Side-chain substitutions in a nanobody against a PF08974 domain protein

The target was a PF08974 domain protein from Propionibacterium acidifaciens.

Target sequence, possibly one domain of the protein: MLISCFVAPDDEQAAQVIDWPSGPVEPAGDAEGQDAFPVVDTKIEPVVTLTKLAEILSGIPYDELAADKRISTLLAQKDEYEVLVLTVSDSVKAALAGASDEDLVRAAGPWSQIEEFHGLIDPDDLLEVMRELGLLARQAVDSGHSMYVWWCA

Starting nanobody, numbered sequentially along the chain: QVQLQESGGGLVQAGGSLRLSCAASGSISTFNIMGWYRQAPGKQRELVAHSTRNGSTKYADSVKGRFTISRDNAKNTVYLQMNSLKPEDTAVYYCNAVVLRSSGSIDKYWGQGTQVTVSS

Here is the predicted structure of the unmutated complex.
Amino acid sequence: MLISCFVAPDDEQAAQVIDWPSGPVEPAGDAEGQDAFPVVDTKIEPVVTLTKLAEILSGIPYDELAADKRISTLLAQKDEYEVLVLTVSDSVKAALAGASDEDLVRAAGPWSQIEEFHGLIDPDDLLEVMRELGLLARQAVDSGHSMYVWWCA
Amino acid sequence: QVQLQESGGGLVQAGGSLRLSCAASGSISTFNIMGWYRQAPGKQRELVAHSTRNGSTKYADSVKGRFTISRDNAKNTVYLQMNSLKPEDTAVYYCNAVVLRSSGSIDKYWGQGTQVTVSS
């Protein structure tokens, strides 16, 4: 399976990625020749785990973050849900973009202990992923764009 | 494992209404997409409607304004209210659940189907 977090100007442009065989890194079809979207490739489940990370970073309770309709709005799907394009909420984006490196270092241990990781992921590997997501989220904030997920099972 | 139990199908005259139910049991995650597909004889299965746990919905163009999907998240149950039924709505209706797993897998489950027959 492949999971990419990416930045796009709006939901319509993000949804087009459903038709790109390699996801957001390589525009295809009618979009061939356009610039790729900024991307972080990851193998981390991007809905529950990122919402729990946002809770750790922001202190906003998980249930409050998860009540946002954009936490995982399905913009597009293909092949009976084998490929999905989902939104990332503005509150998760803001938590990632606003976190200092010190905040990420402090979050790595607690985040590594969430049930979804089964104790199998090293906090140092998670910290590397968090730094990449933080940079991506800052790109989204600086450009006035939004964050999205491309998920290929 | 997830099991889906459909109910509510049957025979109805054109212009009538039916309400389908589908209850999910088993290891269903807090993030899922539930919905309804239908298949008429000799045709491919098509999406009728789906709903995410957060209440986002999508409908096939042929049913918009006539069908309403809703969910009871506490019971992991999805409903399809079908109004103004037409003979063209005659099909087997299948409940579907799509479960996004923490492993990164996407697990899909189907009900056995319930017949809806709309007579003219």

All structures and effects on binding described here were computed, and none was tested by experiment.

1. The first mutant carried V98L in the nanobody's CDR3, where Val98 rested against the target's Tyr81. Our model estimated that V98L greatly diminished binding relative to the starting design, which served as the reference. The mutant could not be placed reliably on the target, so its contacts were unknown. Leucine is longer than valine and branches farther from the backbone, and it may have fitted poorly beside the tyrosine ring. Val98 was kept.

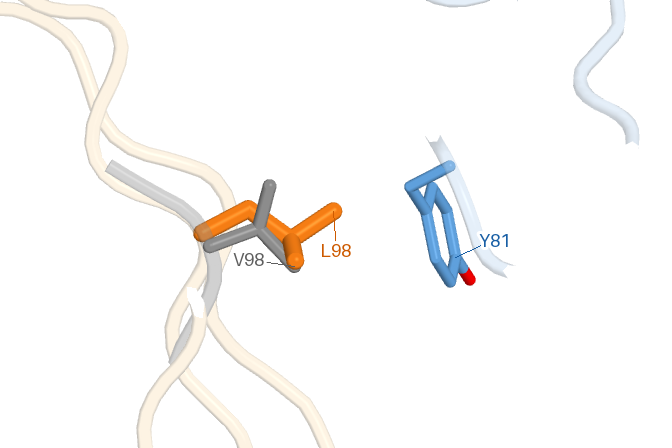
V98L near the target's Tyr81, with the old side chain in gray, the new one in orange and target residues in blue. Each close-up shows one of several predicted models, with close polar atoms joined by dashes; the description keeps to bonds found in a majority of the models.

2. G104A added a methyl group to Gly104 in CDR3, whose backbone formed a hydrogen bond with the target's Trp151. Predicted affinity for the target improved. Ala104 preserved that bond and also made contact with the target's Met1 and Glu45. The methyl probably filled a small space at the interface, and it may have made the loop less flexible. This mutant became the reference.

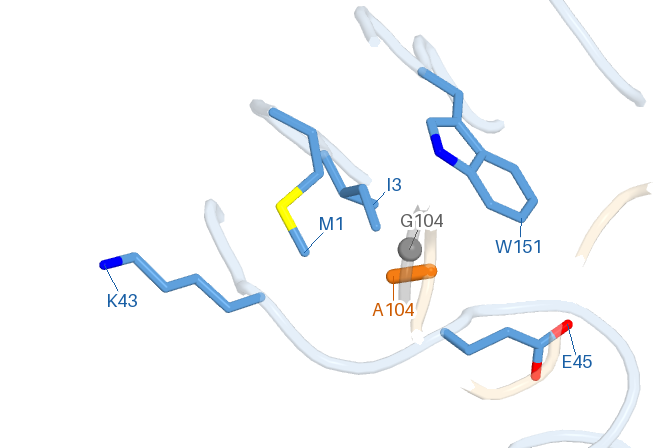
G104A with the target's Met1, Ile3, Lys43, Glu45 and Trp151.

3. I106L altered CDR3's Ile106, which lay against Leu84, Trp151 and Ala153 of the target. Due to this substitution, the modeled interaction was severely undermined. No dependable arrangement of the complex emerged. Leucine and isoleucine share the same size and nonpolar character, so this hydrophobic patch seemed to be sensitive to where the side chain branched. The reference retained Ile106.

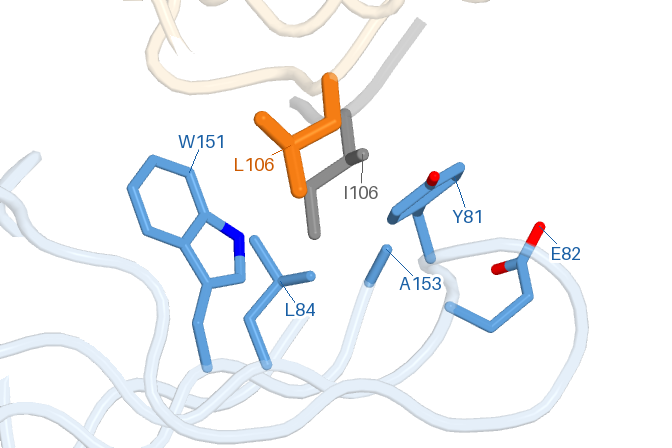
I106L with the target's Tyr81, Glu82, Leu84, Trp151 and Ala153.

4. K58M replaced Lys58 in CDR2, a residue with no lasting contact with the target. The model estimated that K58M boosted binding. Met58 made no lasting contact either, although the nanobody's framework residue Tyr37 now leaned on the target's Glu80. Any benefit was presumably indirect, since contacts at position 58 did not explain it. K58M joined G104A in the reference.

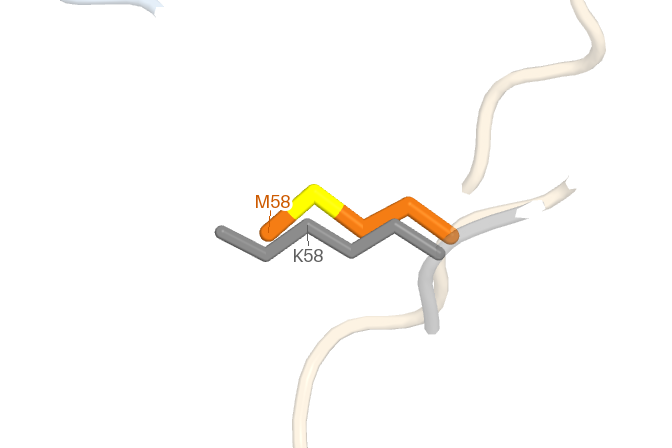
K58M, with no target residue near enough to be shown.

5. S102Y put an aromatic ring in place of CDR3's Ser102, which touched the target's Glu116. Predicted affinity weakened sharply. Tyr102 reached the target's Val48 as well as Glu116, and the nanobody's Asn54 gained a hydrogen bond to the target's Thr73, but Ala104 in CDR3 lost contact with the target's Glu45. The bulky ring may have disturbed the neighboring part of the loop, a reminder that added contacts need not add up to a better fit. Ser102 stayed.

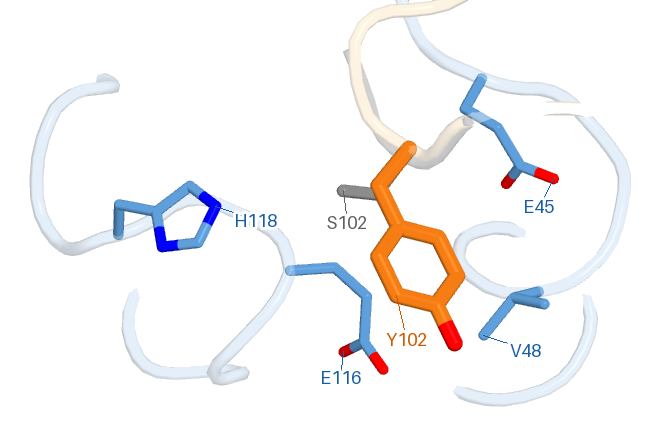
S102Y with the target's Glu45, Val48, Glu116 and His118.

6. I106L was next made in the reference that included K58M, where Ile106 still met the target's Leu84, Trp151 and Ala153. With this substitution, the computed interaction was badly undermined. Once again the nanobody had no convincing placement, suggesting that the change in CDR2 had not relaxed the shape preference at position 106. The mutant was dropped.

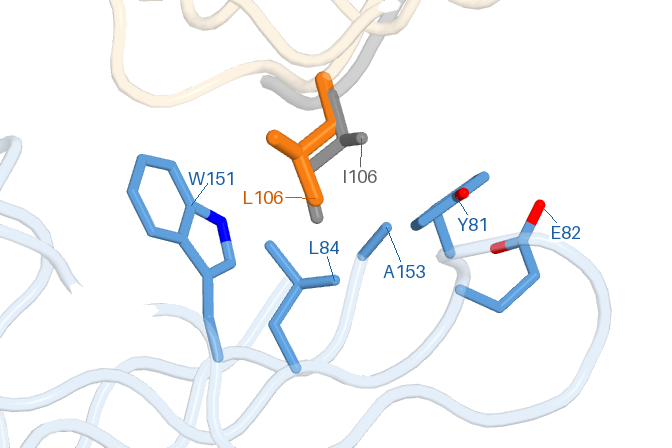
I106L among the target's Tyr81, Glu82, Leu84, Trp151 and Ala153.

7. A104V+I106F enlarged two CDR3 side chains. In the reference, Ala104 touched the target's Met1, Glu45 and Trp151 and had a backbone hydrogen bond to Trp151, while Ile106 contacted the target's Leu84, Trp151 and Ala153. Our model estimated that the pair diminished binding substantially. It gave no trustworthy picture of the complex. Crowding around Trp151 was a plausible cause, but neither substitution was tried alone, so their effects could not be separated. Neither was kept.

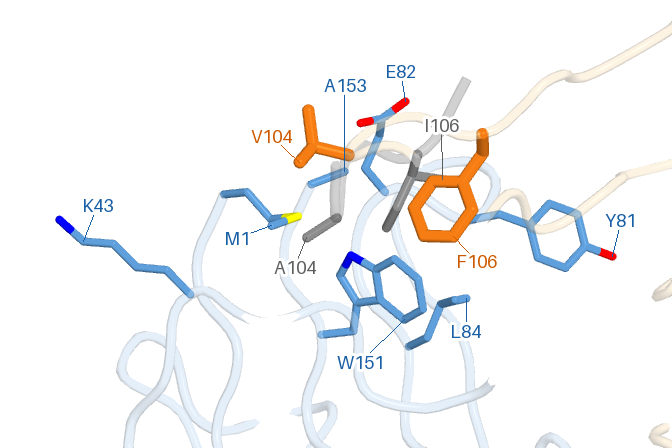
A104V+I106F with target residues including Met1, Leu84, Trp151 and Ala153.

8. S103D introduced a negative charge at CDR3's Ser103, which only grazed the target's Met1. The prediction for S103D was improved affinity. Asp103 had the same marginal contact with Met1, so the contacts offered no explanation. Aspartate often suits turns and might have helped shape the loop. The reference now carried K58M+S103D+G104A.

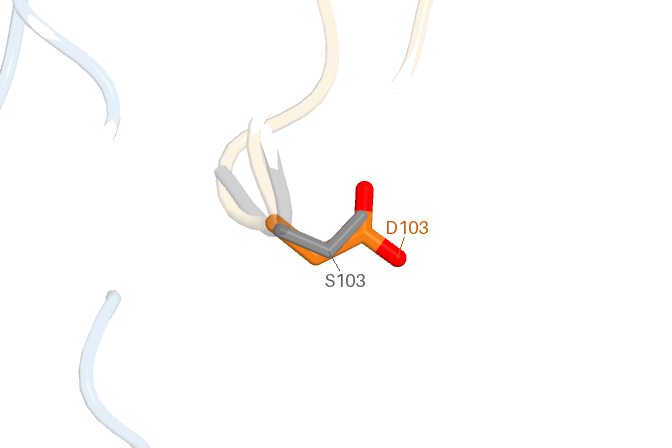
S103D, with no target residue close enough to appear.

9. I33L changed Ile33 in CDR1, which sat against the target's Leu74 and Tyr81. As a result of I33L, the modeled interaction was strongly undermined. Leu33 touched the same residues. Elsewhere, the nanobody's His50 gained contact with the target's Leu74, while its Lys108 lost contact with the target's Tyr81. Different branching may have upset the fit around Tyr81, although these modest changes did not fully account for so large an effect. Ile33 was retained.

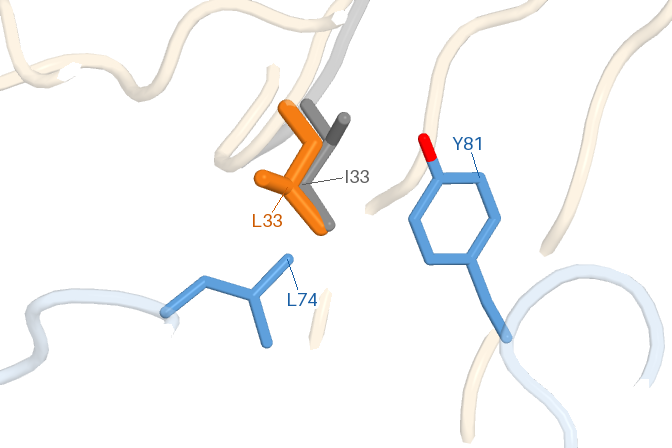
I33L beside the target's Leu74 and Tyr81.

10. R53A+L100Y combined substitutions in two loops. Arg53 in CDR2 had no persistent partner on the target, and Leu100 in CDR3 lay against the target's Leu84 and Trp151. The model estimated that the combination boosted binding. Ala53 likewise lacked a persistent partner, and Tyr100 kept the leucine's contacts, while the nanobody's Ala104 lost its packing against Trp151 but held its hydrogen bond. The tyrosine ring may have covered the hydrophobic patch better, or removing the arginine may have helped indirectly. Neither could be credited alone, and both entered the reference.

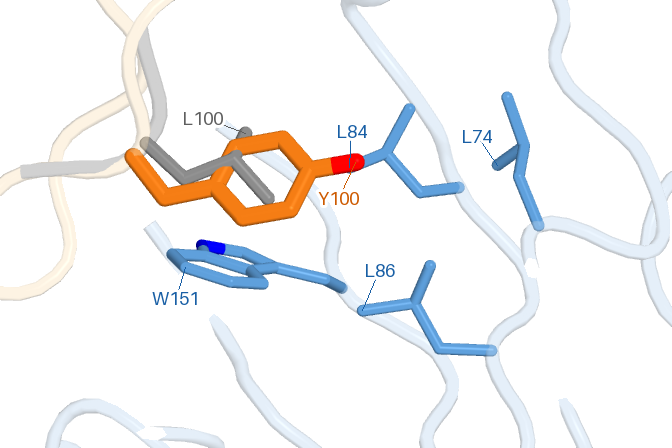
L100Y with the target's Leu74, Leu84, Leu86 and Trp151.

11. Y100V placed a small branched side chain where the nanobody's Tyr100 contacted the target's Leu84 and Trp151. Expected affinity fell steeply. Val100 touched Trp151 but no longer reached Leu84. The nanobody's Phe31 gained contacts with the target's Ser72 and Leu86, and its Lys108 formed a hydrogen bond to the backbone of the target's Glu80. These gains apparently could not make up for a side chain too short to span the patch. Tyr100 remained.

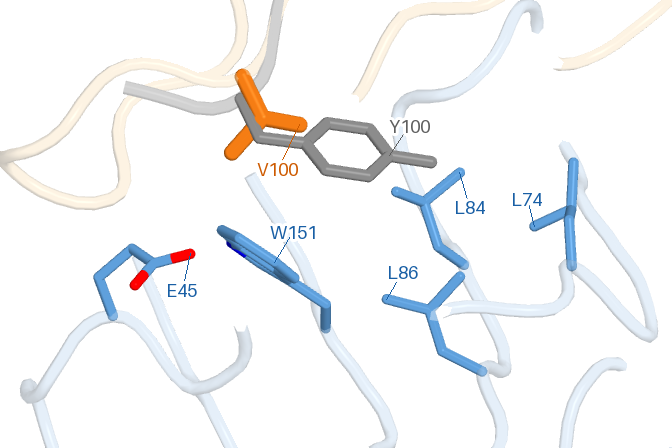
Y100V with the target's Glu45, Leu74, Leu84, Leu86 and Trp151.

12. Y100S exchanged the same tyrosine, lying against the target's Leu84 and Trp151, for a small polar residue. Owing to Y100S, the predicted interaction became far weaker. Ser100 kept only the Trp151 contact, while the nanobody's Phe31 now met the target's Ser72, Leu84 and Leu86. Since nonpolar valine and polar serine both lost Leu84, whereas leucine and tyrosine reached it, insufficient length was the likelier problem than polarity. The reference was unchanged.

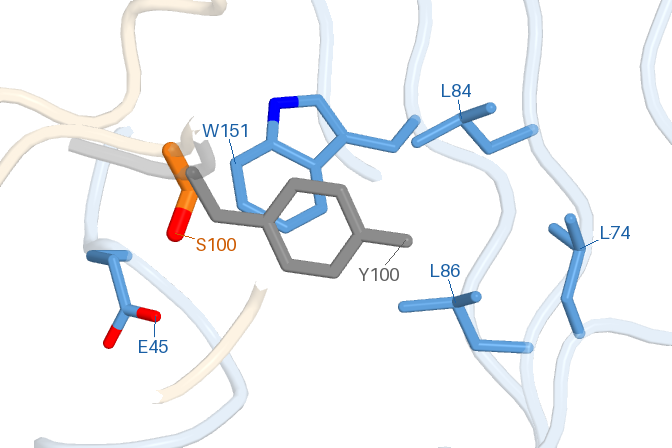
Y100S with the target's Glu45, Leu74, Leu84, Leu86 and Trp151.

13. S102N gave an amide side chain to CDR3's Ser102, which contacted the target's Glu116. Our model estimated that S102N hardly changed binding. Asn102 maintained that contact, and the nanobody's Tyr37 gained a hydrogen bond to the target's Gln77. Taken with S102Y, this suggested room for a compact polar residue but little tolerance for a large ring. Ser102 stayed in the reference.

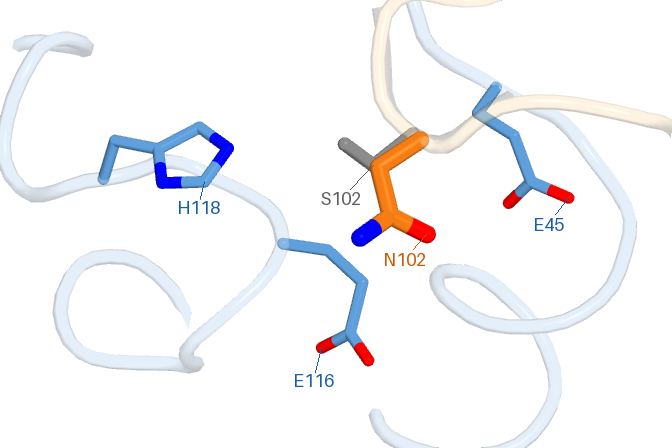
S102N near the target's Glu45, Glu116 and His118.

14. R101L+K108R changed two basic residues in CDR3. Arg101 merely brushed the target's Glu45, while Lys108 formed a salt bridge with the target's Glu82. Computed affinity was much weaker for this pair. Leu101 still only brushed Glu45. Arg108 kept the salt bridge, touched the target's Glu80 and hydrogen-bonded to its backbone, but the nanobody shifted on the target. Its Phe31 gained contacts with the target's Val47, Ser72 and Leu86, its Tyr37 lost the target's Glu80 and Tyr81, and its Arg45 lost a salt bridge to Glu80. Arg108 may have competed with these framework residues for Glu80, although a contribution from R101L could not be excluded. Both substitutions were discarded.

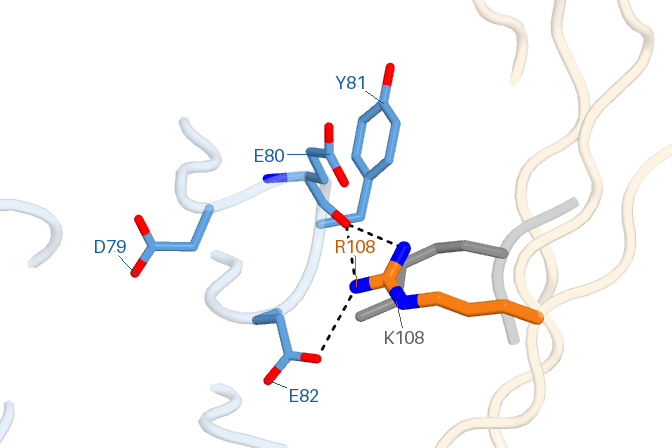
K108R with the target's Asp79, Glu80, Tyr81 and Glu82.

15. R101K swapped one positive side chain for another at CDR3's Arg101, which made only glancing contact with the target's Glu45. With R101K, the modeled interaction was essentially undisturbed. Lys101 was just as peripheral, suggesting that arginine's particular shape contributed little there. The reference kept Arg101.

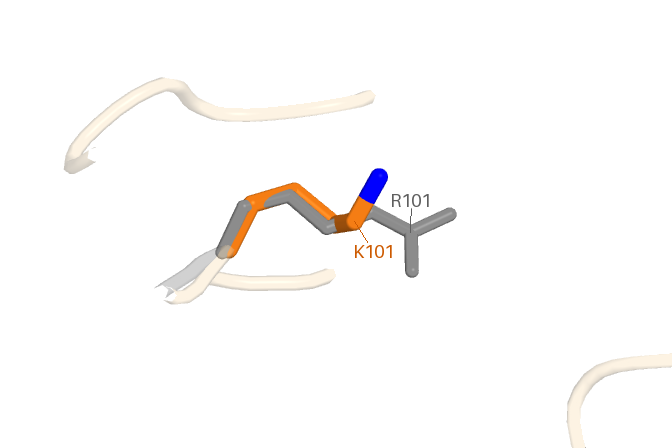
R101K, with no target residue near enough to be drawn.

The best design overall was mutant 10, which carried R53A+K58M+L100Y+S103D+G104A. It was predicted to bind far better than the starting nanobody, and its interface was modeled with confidence.

Final sequence: QVQLQESGGGLVQAGGSLRLSCAASGSISTFNIMGWYRQAPGKQRELVAHSTANGSTMYADSVKGRFTISRDNAKNTVYLQMNSLKPEDTAVYYCNAVVYRSDASIDKYWGQGTQVTVSS

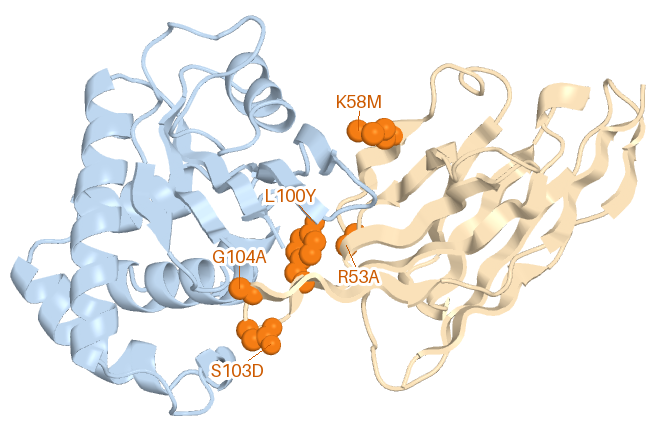
The final complex, with the target in pale blue, the nanobody in pale orange and side chains that differ from the start as orange spheres.

For this target, the predictions favored a CDR3 closely fitted to the hydrophobic patch at Leu84 and Trp151. On the binder, that meant isoleucine at 106 and a side chain at 100 long enough to reach both target residues, such as tyrosine. Alanine at 104 added packing while preserving a backbone hydrogen bond, and serine or asparagine at 102 suited the spot beside the target's Glu116. Ala53, Met58 and Asp103 belonged to the favored binder too, though contacts did not explain their roles and Ala53 was never assessed alone.

The predictions also favored preserving the fit around the target's Tyr81, which was met by the binder's Ile33, Tyr37 and Val98 and hydrogen-bonded by His50. The acidic target residues on either side had positive partners: Glu80 paired with the binder's Arg45, with Tyr37 and Trp110 alongside, and Glu82 paired with the binder's Lys108. The changes to avoid, according to the models, were leucine at 33, 98 or 106, a short side chain at 100, a bulky ring at 102, and the combinations A104V+I106F and R101L+K108R.